Shaping a nanobody against a bacterial DUF4258 domain-containing protein

The site on this bacterial DUF4258 domain-containing protein posed a mixed chemical problem. Aromatic and aliphatic side chains lay among charged ones, so a binder had to cover greasy surface while leaving each nearby charge either a partner or access to water. All structures and binding outcomes described here were computed, and none was measured.

Target sequence: MDVGTIHRLVAEGRYEFSKHAEREREADMISTTELEEALKRCDIIENYPDDPRWPSCLVLGFSGQRPIHAVCSVKRDPEELFLITVYDPSKRPEHWMDRYKRRRR

Starting nanobody (VHH): EVQLVESGGGLVQPGRSLTLSCAASGFTITDNIMGWYRQAPGKQRELVAAILDSRTYYADSVKGRFTISRDNAKNSIYLQMNSLRPEDTALYYCAAVPLSDFPKDYWGQGTQVTVSS

A model of the two together, with the target as the first chain:
Amino acid sequence: MDVGTIHRLVAEGRYEFSKHAEREREADMISTTELEEALKRCDIIENYPDDPRWPSCLVLGFSGQRPIHAVCSVKRDPEELFLITVYDPSKRPEHWMDRYKRRRR
Amino acid sequence: EVQLVESGGGLVQPGRSLTLSCAASGFTITDNIMGWYRQAPGKQRELVAAILDSRTYYADSVKGRFTISRDNAKNSIYLQMNSLRPEDTALYYCAAVPLSDFPKDYWGQGTQVTVSS
């Protein structure tokens, strides 16, 4: 999955949430502005191409100092970003290292 | 205790149909990616189909022939397999990925599908 495609689709407003991702974004009080700021310049930090998951990746981006994680897939025809989950990893800092880029242990 | 139990496999001739079932217990299949995988001898396990909310994903090799579905009341998913081919021969697994505990996953024991003349 190409990170440049993720950046472009977010900038174009061409993304949708799963029901779970919308609830998690609201629960973590992540605004759509914060989410878009983070995802426009995000990095892919894990890939899930062949696991029991939907082909997807975990991305990390920041809105200011606030880290935001999202699990994303890109669908075709039409091309859209599907946000499978969205959360603020700083709410569980003990699970992460390297500024939320890597799982601890 | 989380369990996934597949059923419905068997031996069928090419061009025929089968329906696989997967019953989940110990958790509710909502808020999970639910999927079907298959593994043929000597090959790596591959994703066949997955479902989340109203969205589905299919491997290119099965598009138009296979349909995944979900019945929340029965806590089950299904795979309708039409126009079966010898290359669909594999052990078929049900899998679940809880979105709240991503990327942890759970797997069933598998059900064998054999497509042969």

Residues are numbered sequentially along each chain, without an antibody numbering scheme. Each round made one or two substitutions in the best design so far, called the working design, and was compared with it.

1. The D31W variant was predicted to be a far worse binder than the starting design. In CDR1, D31 had formed a salt bridge with R23 on a target helix. Tryptophan removed the negative charge and added a bulky ring, and the nanobody could no longer be placed reliably on the target. Tryptophan can stack against arginine, but here it was apparently a poor replacement for the charge pair.

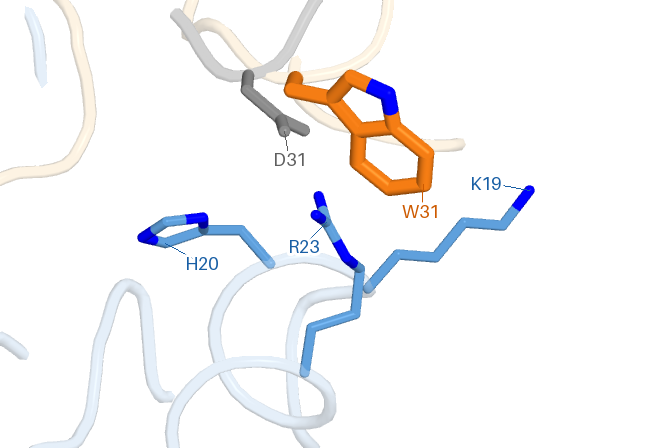
D31W near target K19, H20 and R23, with the old side chain in gray, the new one in orange and target residues in blue. These views use one predicted model apiece and draw its polar contacts as dashes; the description keeps to bonds found in a majority of the models.

2. Bearing I33D/D53S, the nanobody was predicted to bind much less strongly. I33 in CDR1 had rested against target W54, while D53 in CDR2 had touched target S18 and K19 and hydrogen-bonded to the K19 backbone. The variant had no dependable binding geometry. An acid beside the tryptophan ring and a serine too short to keep the hydrogen bond were both plausible causes.

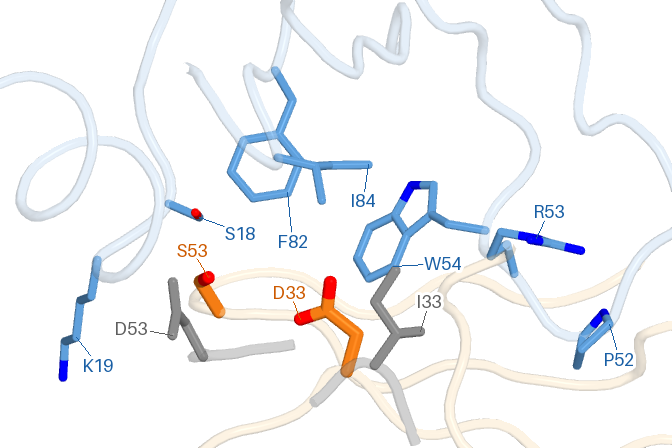
I33D/D53S laid onto the earlier design's pose, with target residues including S18, K19 and W54.

3. The calculations indicated that D31T/D53T strongly disfavored complex formation. Both aspartates had faced basic residues of the target, D31 pairing with R23 and D53 lying against K19. Threonine can hydrogen-bond, but it is neutral and branches close to the backbone. No convincing complex emerged, which suggested that this region preferred acids, although the two losses could not be separated.

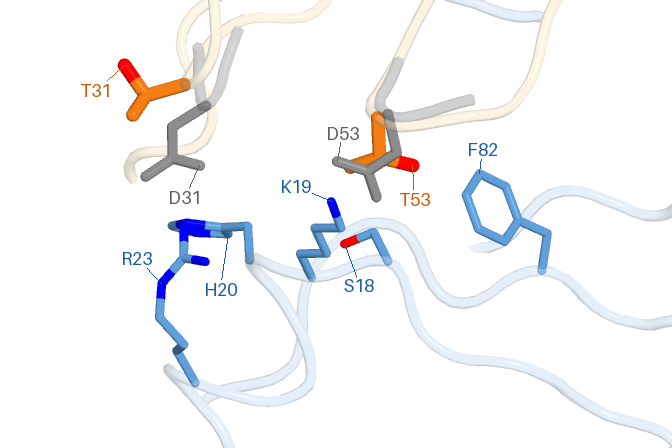
D31T/D53T superimposed on the earlier design's pose, near target S18, K19, H20 and R23.

4. The D53Y/F102L variant was a far worse binder than the working design in the prediction. It replaced the small acid at target S18 and K19 with a large ring, and removed the CDR3 phenyl ring that had nestled against target Y48, R53 and V71. Its position on the target was uncertain. Crowding by tyrosine, incomplete filling by leucine or both could have been responsible.

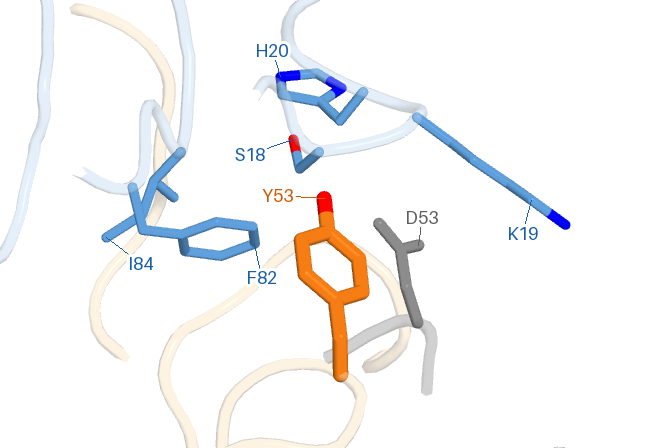
D53Y with target S18, K19, H20, F82 and I84.

5. With I51F/L52F in CDR2, the nanobody was expected to bind much more weakly. I51 had only grazed target W54, whereas L52 had sat against the hydrophobic cluster of target W54, F82 and I84. Phenylalanine kept the greasy character, yet no trustworthy arrangement was found. Two adjacent rings may have been too bulky for the interface or for the loop itself.

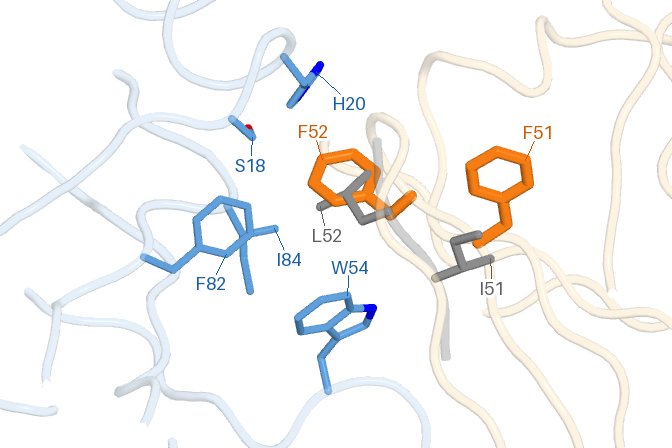
I51F/L52F beside target residues including W54, F82 and I84.

6. According to the calculations, F102K heavily disfavored complex formation. The binder's F102 had contacted target Y48, R53 and V71, and with lysine there the complex could not be modelled with confidence. Since the substitution came alone, the loss belonged to this position. Probably a flexible, positive side chain was a poor match for aromatic and aliphatic surface bordered by an arginine.

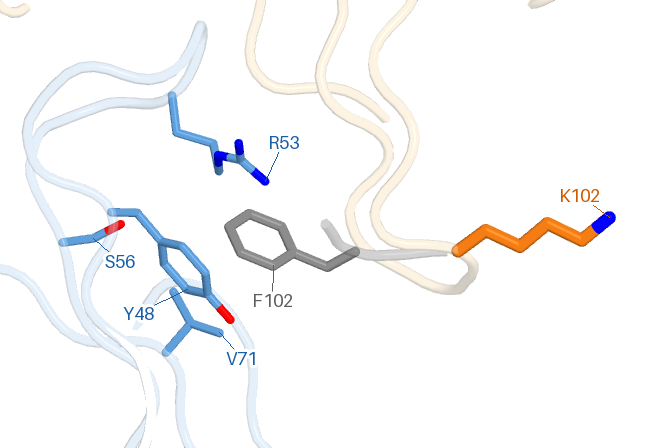
F102K laid onto the earlier design's pose, with target Y48, R53, S56 and V71.

7. The L52I/Y57I variant was predicted to be a better binder, and it became the working design. In CDR2, I52 kept leucine's contacts with target W54 and F82 but lost I84, while I57 kept tyrosine's contact with target W54 but lost P55. Framework Y37 also gave up a hydrogen bond to the backbone of target D51. These losses did not explain the gain. The branched isoleucines may have steadied CDR2 around the target's tryptophan, but neither could be credited individually.

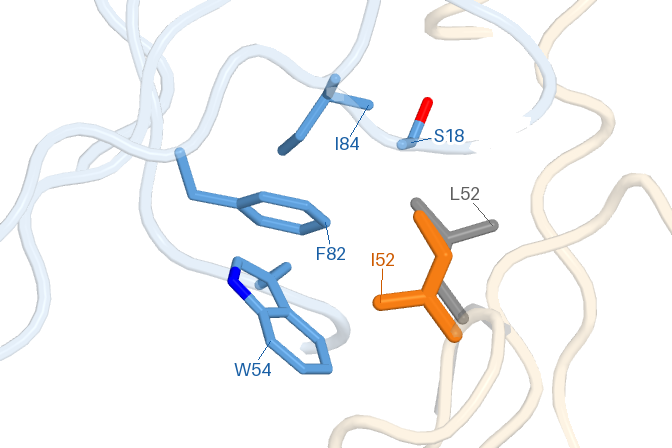
L52I with target S18, W54, F82 and I84.

8. Carrying I33W/L99H, the nanobody was predicted to bind far less strongly than the new working design. I33 had been touching target R53 and W54, and L99 in CDR3 had lain against target H20 and I84. The variant found no well-defined placement. Tryptophan may have overfilled the first site, and histidine may have been too polar for the second.

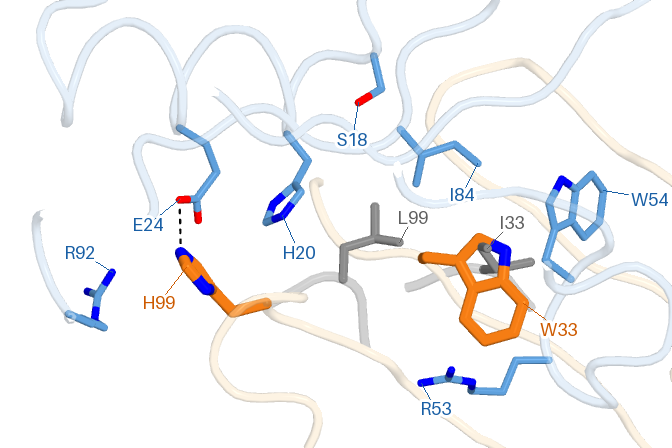
I33W/L99H among target residues including H20, R53, W54 and I84.

9. The calculations showed F102Y disfavoring complex formation. Tyrosine preserved the ring's contacts with target Y48 and V71 and added a hydrogen bond to target S56, while the binder's I33 lost contact with target R53. A hydroxyl must shed water to enter an interface, and the new bond perhaps failed to repay that cost or the accompanying shift. Phenylalanine was kept.

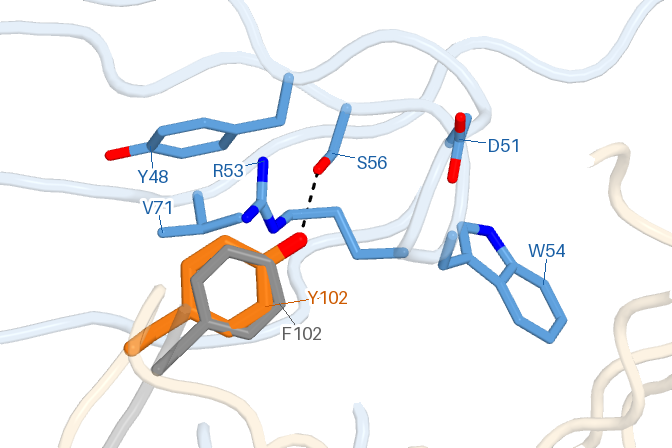
F102Y with target residues including Y48, S56 and V71.

10. The I33R/F102R variant was modelled as a far worse binder than the working design. I33 had contacted target R53 and W54, and F102 had contacted target Y48 and V71. With arginine at both positions, no reliable complex was obtained. The likely trouble was exchanging hydrophobic contact for positive charge close to the target's own R53, in line with the lysine in round 6.

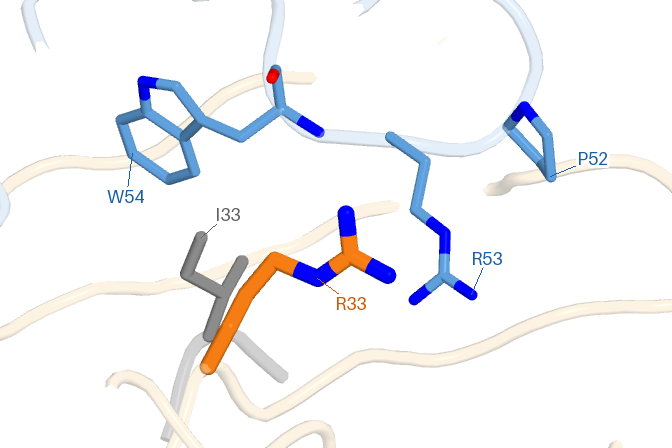
I33R beside target P52, R53 and W54.

11. Bearing D53G, the nanobody was expected to bind much less strongly. Glycine deleted the side chain of the residue that had met target S18 and K19 and hydrogen-bonded to the K19 backbone, and the binding geometry became uncertain. Unlike rounds 2 to 4, this one isolated binder position 53. The aspartate seemed to matter in its own right, through its contacts, its influence on the CDR2 turn or both.

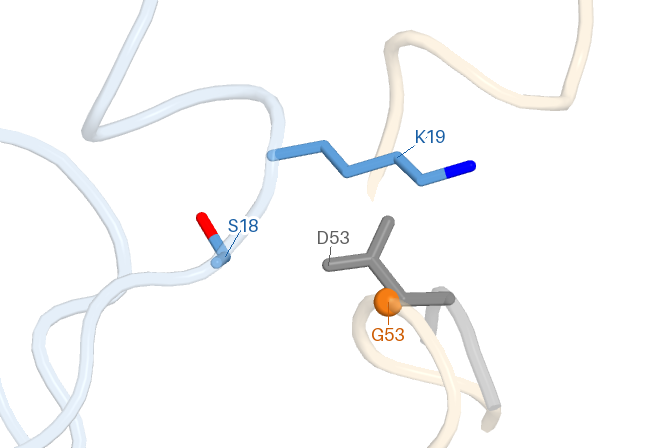
D53G next to target S18 and K19.

12. The calculations indicated that D31W, now made on top of L52I/Y57I, strongly disfavored complex formation. As in round 1, it removed the salt bridge to target R23 and left the nanobody without a credible placement. The improved CDR2 evidently could not compensate for trading this acid for a large neutral ring.

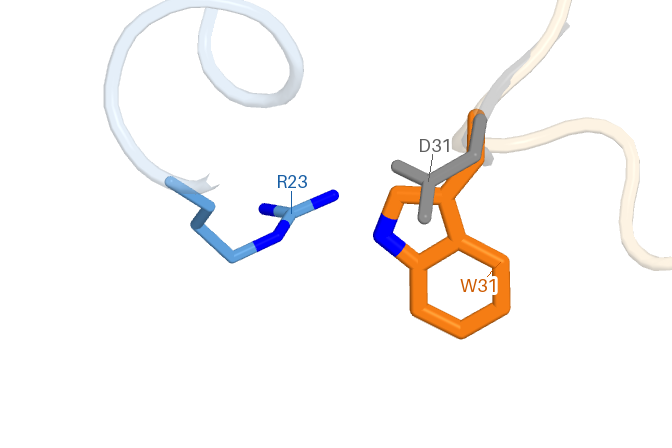
D31W superimposed on the earlier design's pose, with target R23.

13. The I33T/F102L variant was predicted to be a far poorer binder. Threonine offered less hydrophobic surface where I33 had met target R53 and W54, and leucine lacked the flat ring that F102 had presented to target Y48 and V71. The modelling settled on no clear complex. Both variants containing F102L had now fared badly, but each included a second substitution, so leucine's own effect remained unknown.

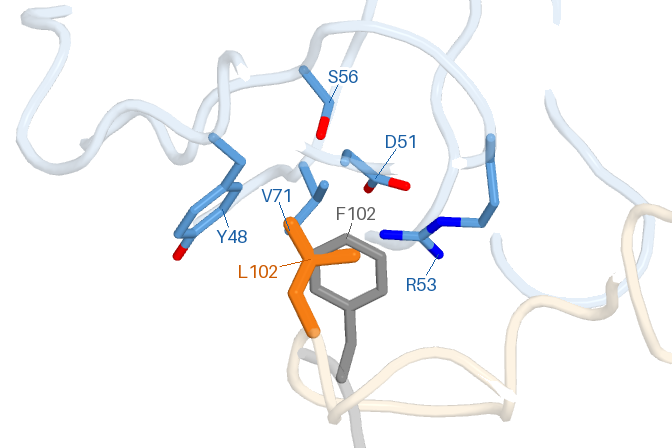
F102L with target residues including Y48, R53 and V71.

14. With R55Y, the nanobody was predicted to bind more strongly, and the substitution joined L52I/Y57I in the working design. In CDR2, R55 had formed salt bridges with target E16 and E80 and touched W54 and F82, but it had also sat near the target's positive K75. Tyrosine kept the aromatic contacts and lay against K75, while the binder's I52 gained contact with target I84. Relief of charge repulsion and better packing apparently outweighed the lost salt bridges.

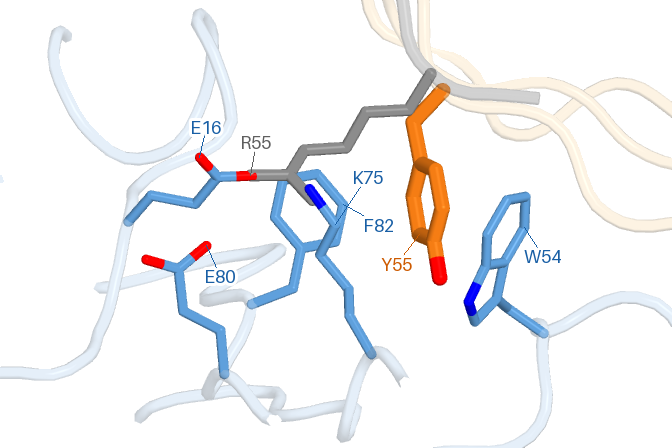
R55Y with target E16, W54, K75, E80 and F82.

15. In the calculations, P103W disfavored complex formation. The CDR3 proline had touched target Y48, R53 and R103. Tryptophan retained the backbone hydrogen bond to R53 but packed only against the target's R103, and the binder's L99 lost target I84. Hydrogen bonds appeared from binder Y37 to the target P52 backbone and from the binder F102 backbone to target R53, and binder W107 reached target D51. Proline's compact fit and rigidity were probably worth more than these gains.

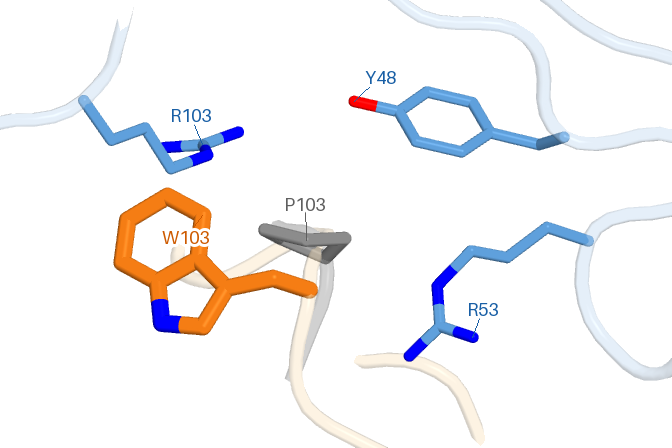
The binder's P103W with target Y48, R53 and R103.

16. The A95F/V97Q variant was computed to be a far worse binder than the working design. In CDR3, A95 had scarcely reached target P52, while V97 had rested on P52 and R53. The new F95 met target R53, but Q97 only brushed it. Binder I33, F102 and P103 all lost their packing against that arginine, although F102 gained a backbone hydrogen bond to target R103. Together, the substitutions seemed to disturb a residue on which several contacts depended.

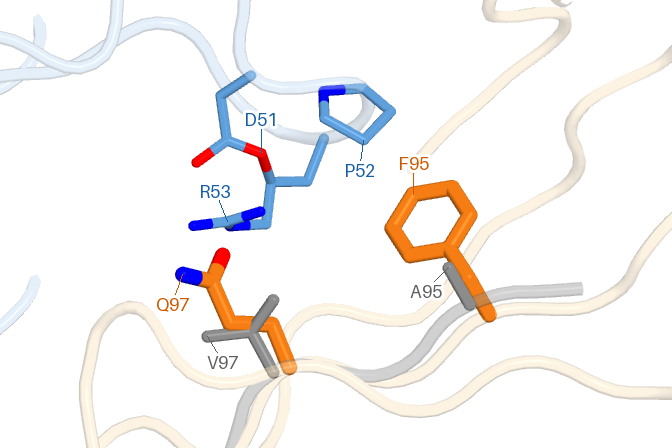
A95F/V97Q beside target D51, P52 and R53.

17. Bearing A50L, the nanobody was predicted to bind with about the same strength, so the working design kept alanine. Either residue at this CDR2 position contacted target W54. With leucine, binder W107 gained target D51, but binder I33, Y55 and P103 lost their contacts with target W54, F82 and R103, respectively. The added bulk appeared to redistribute the packing without improving it.

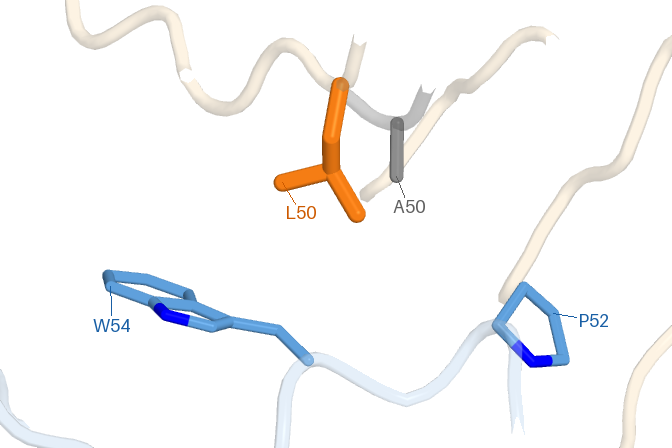
A50L with target P52 and W54.

18. The calculations indicated that A50F/I52P strongly disfavored complex formation. A50 had touched target W54, and I52 had covered target W54, F82 and I84. No dependable bound structure remained. Phenylalanine may have exceeded the room that accommodated leucine, and proline, which restricts the backbone and lacks an amide hydrogen, may have distorted CDR2.

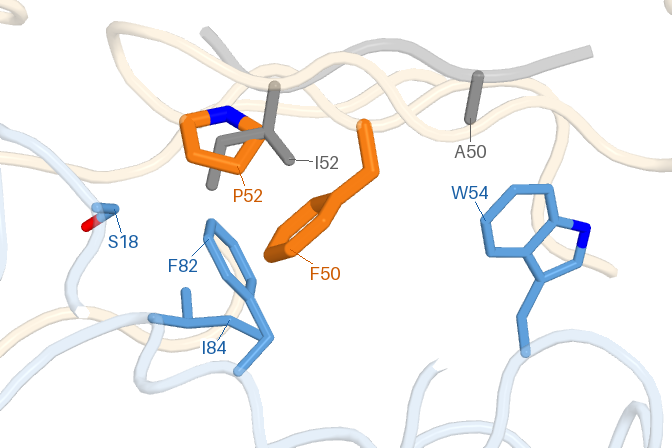
A50F/I52P with target S18, W54, F82 and I84.

The best design overall came from round 14 and carried L52I/R55Y/Y57I, all in CDR2. It was predicted to bind far better than the starting nanobody, with moderate confidence in the modelled interface.

Final sequence: EVQLVESGGGLVQPGRSLTLSCAASGFTITDNIMGWYRQAPGKQRELVAAIIDSYTIYADSVKGRFTISRDNAKNSIYLQMNSLRPEDTALYYCAAVPLSDFPKDYWGQGTQVTVSS

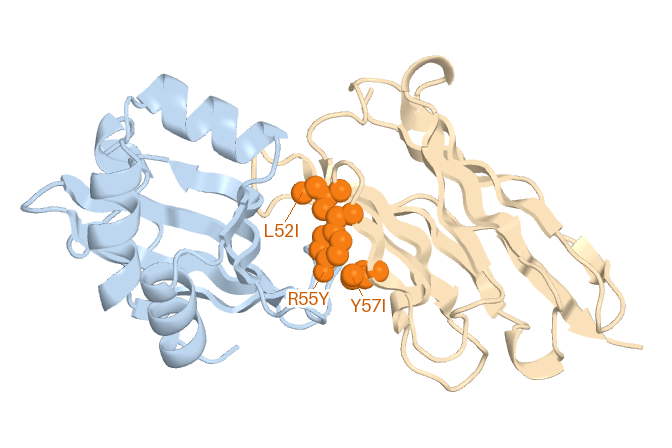
The whole final complex, with the target in pale blue, the binder in pale orange and the side chains of L52I/R55Y/Y57I as orange spheres.

Taken together, the predictions favored a hydrophobic collar around target W54, extending to F82 and I84. The binder supplied it through I33, A50, I52, Y55 and I57. The isoleucines at 52 and 57 were favored as a pair, and a neutral aromatic ring at 55 did better than arginine beside target K75. Position 50 accepted leucine without benefit. Every replacement of I33 fared badly, though always alongside another substitution.

In CDR3, the predictions favored phenylalanine at 102 and proline at 103 against target Y48 and R53. Binder V97 and L99 added aliphatic contacts, D105 paired with target R53, and framework Y37 and W107 flanked target P52. On the basic helical part of the site, the preference was for aspartates at binder positions 31 and 53, meeting target R23 and the K19 backbone.

The changes to avoid, by these predictions, were removing either of those aspartates, putting a positive charge or a ring hydroxyl at binder position 102, and crowding large rings into places held by compact side chains. Polar contacts had to be judged by their surroundings: the favored design kept its salt bridge to target R23, but traded those near target K75 for a tyrosine lying against W54 and F82.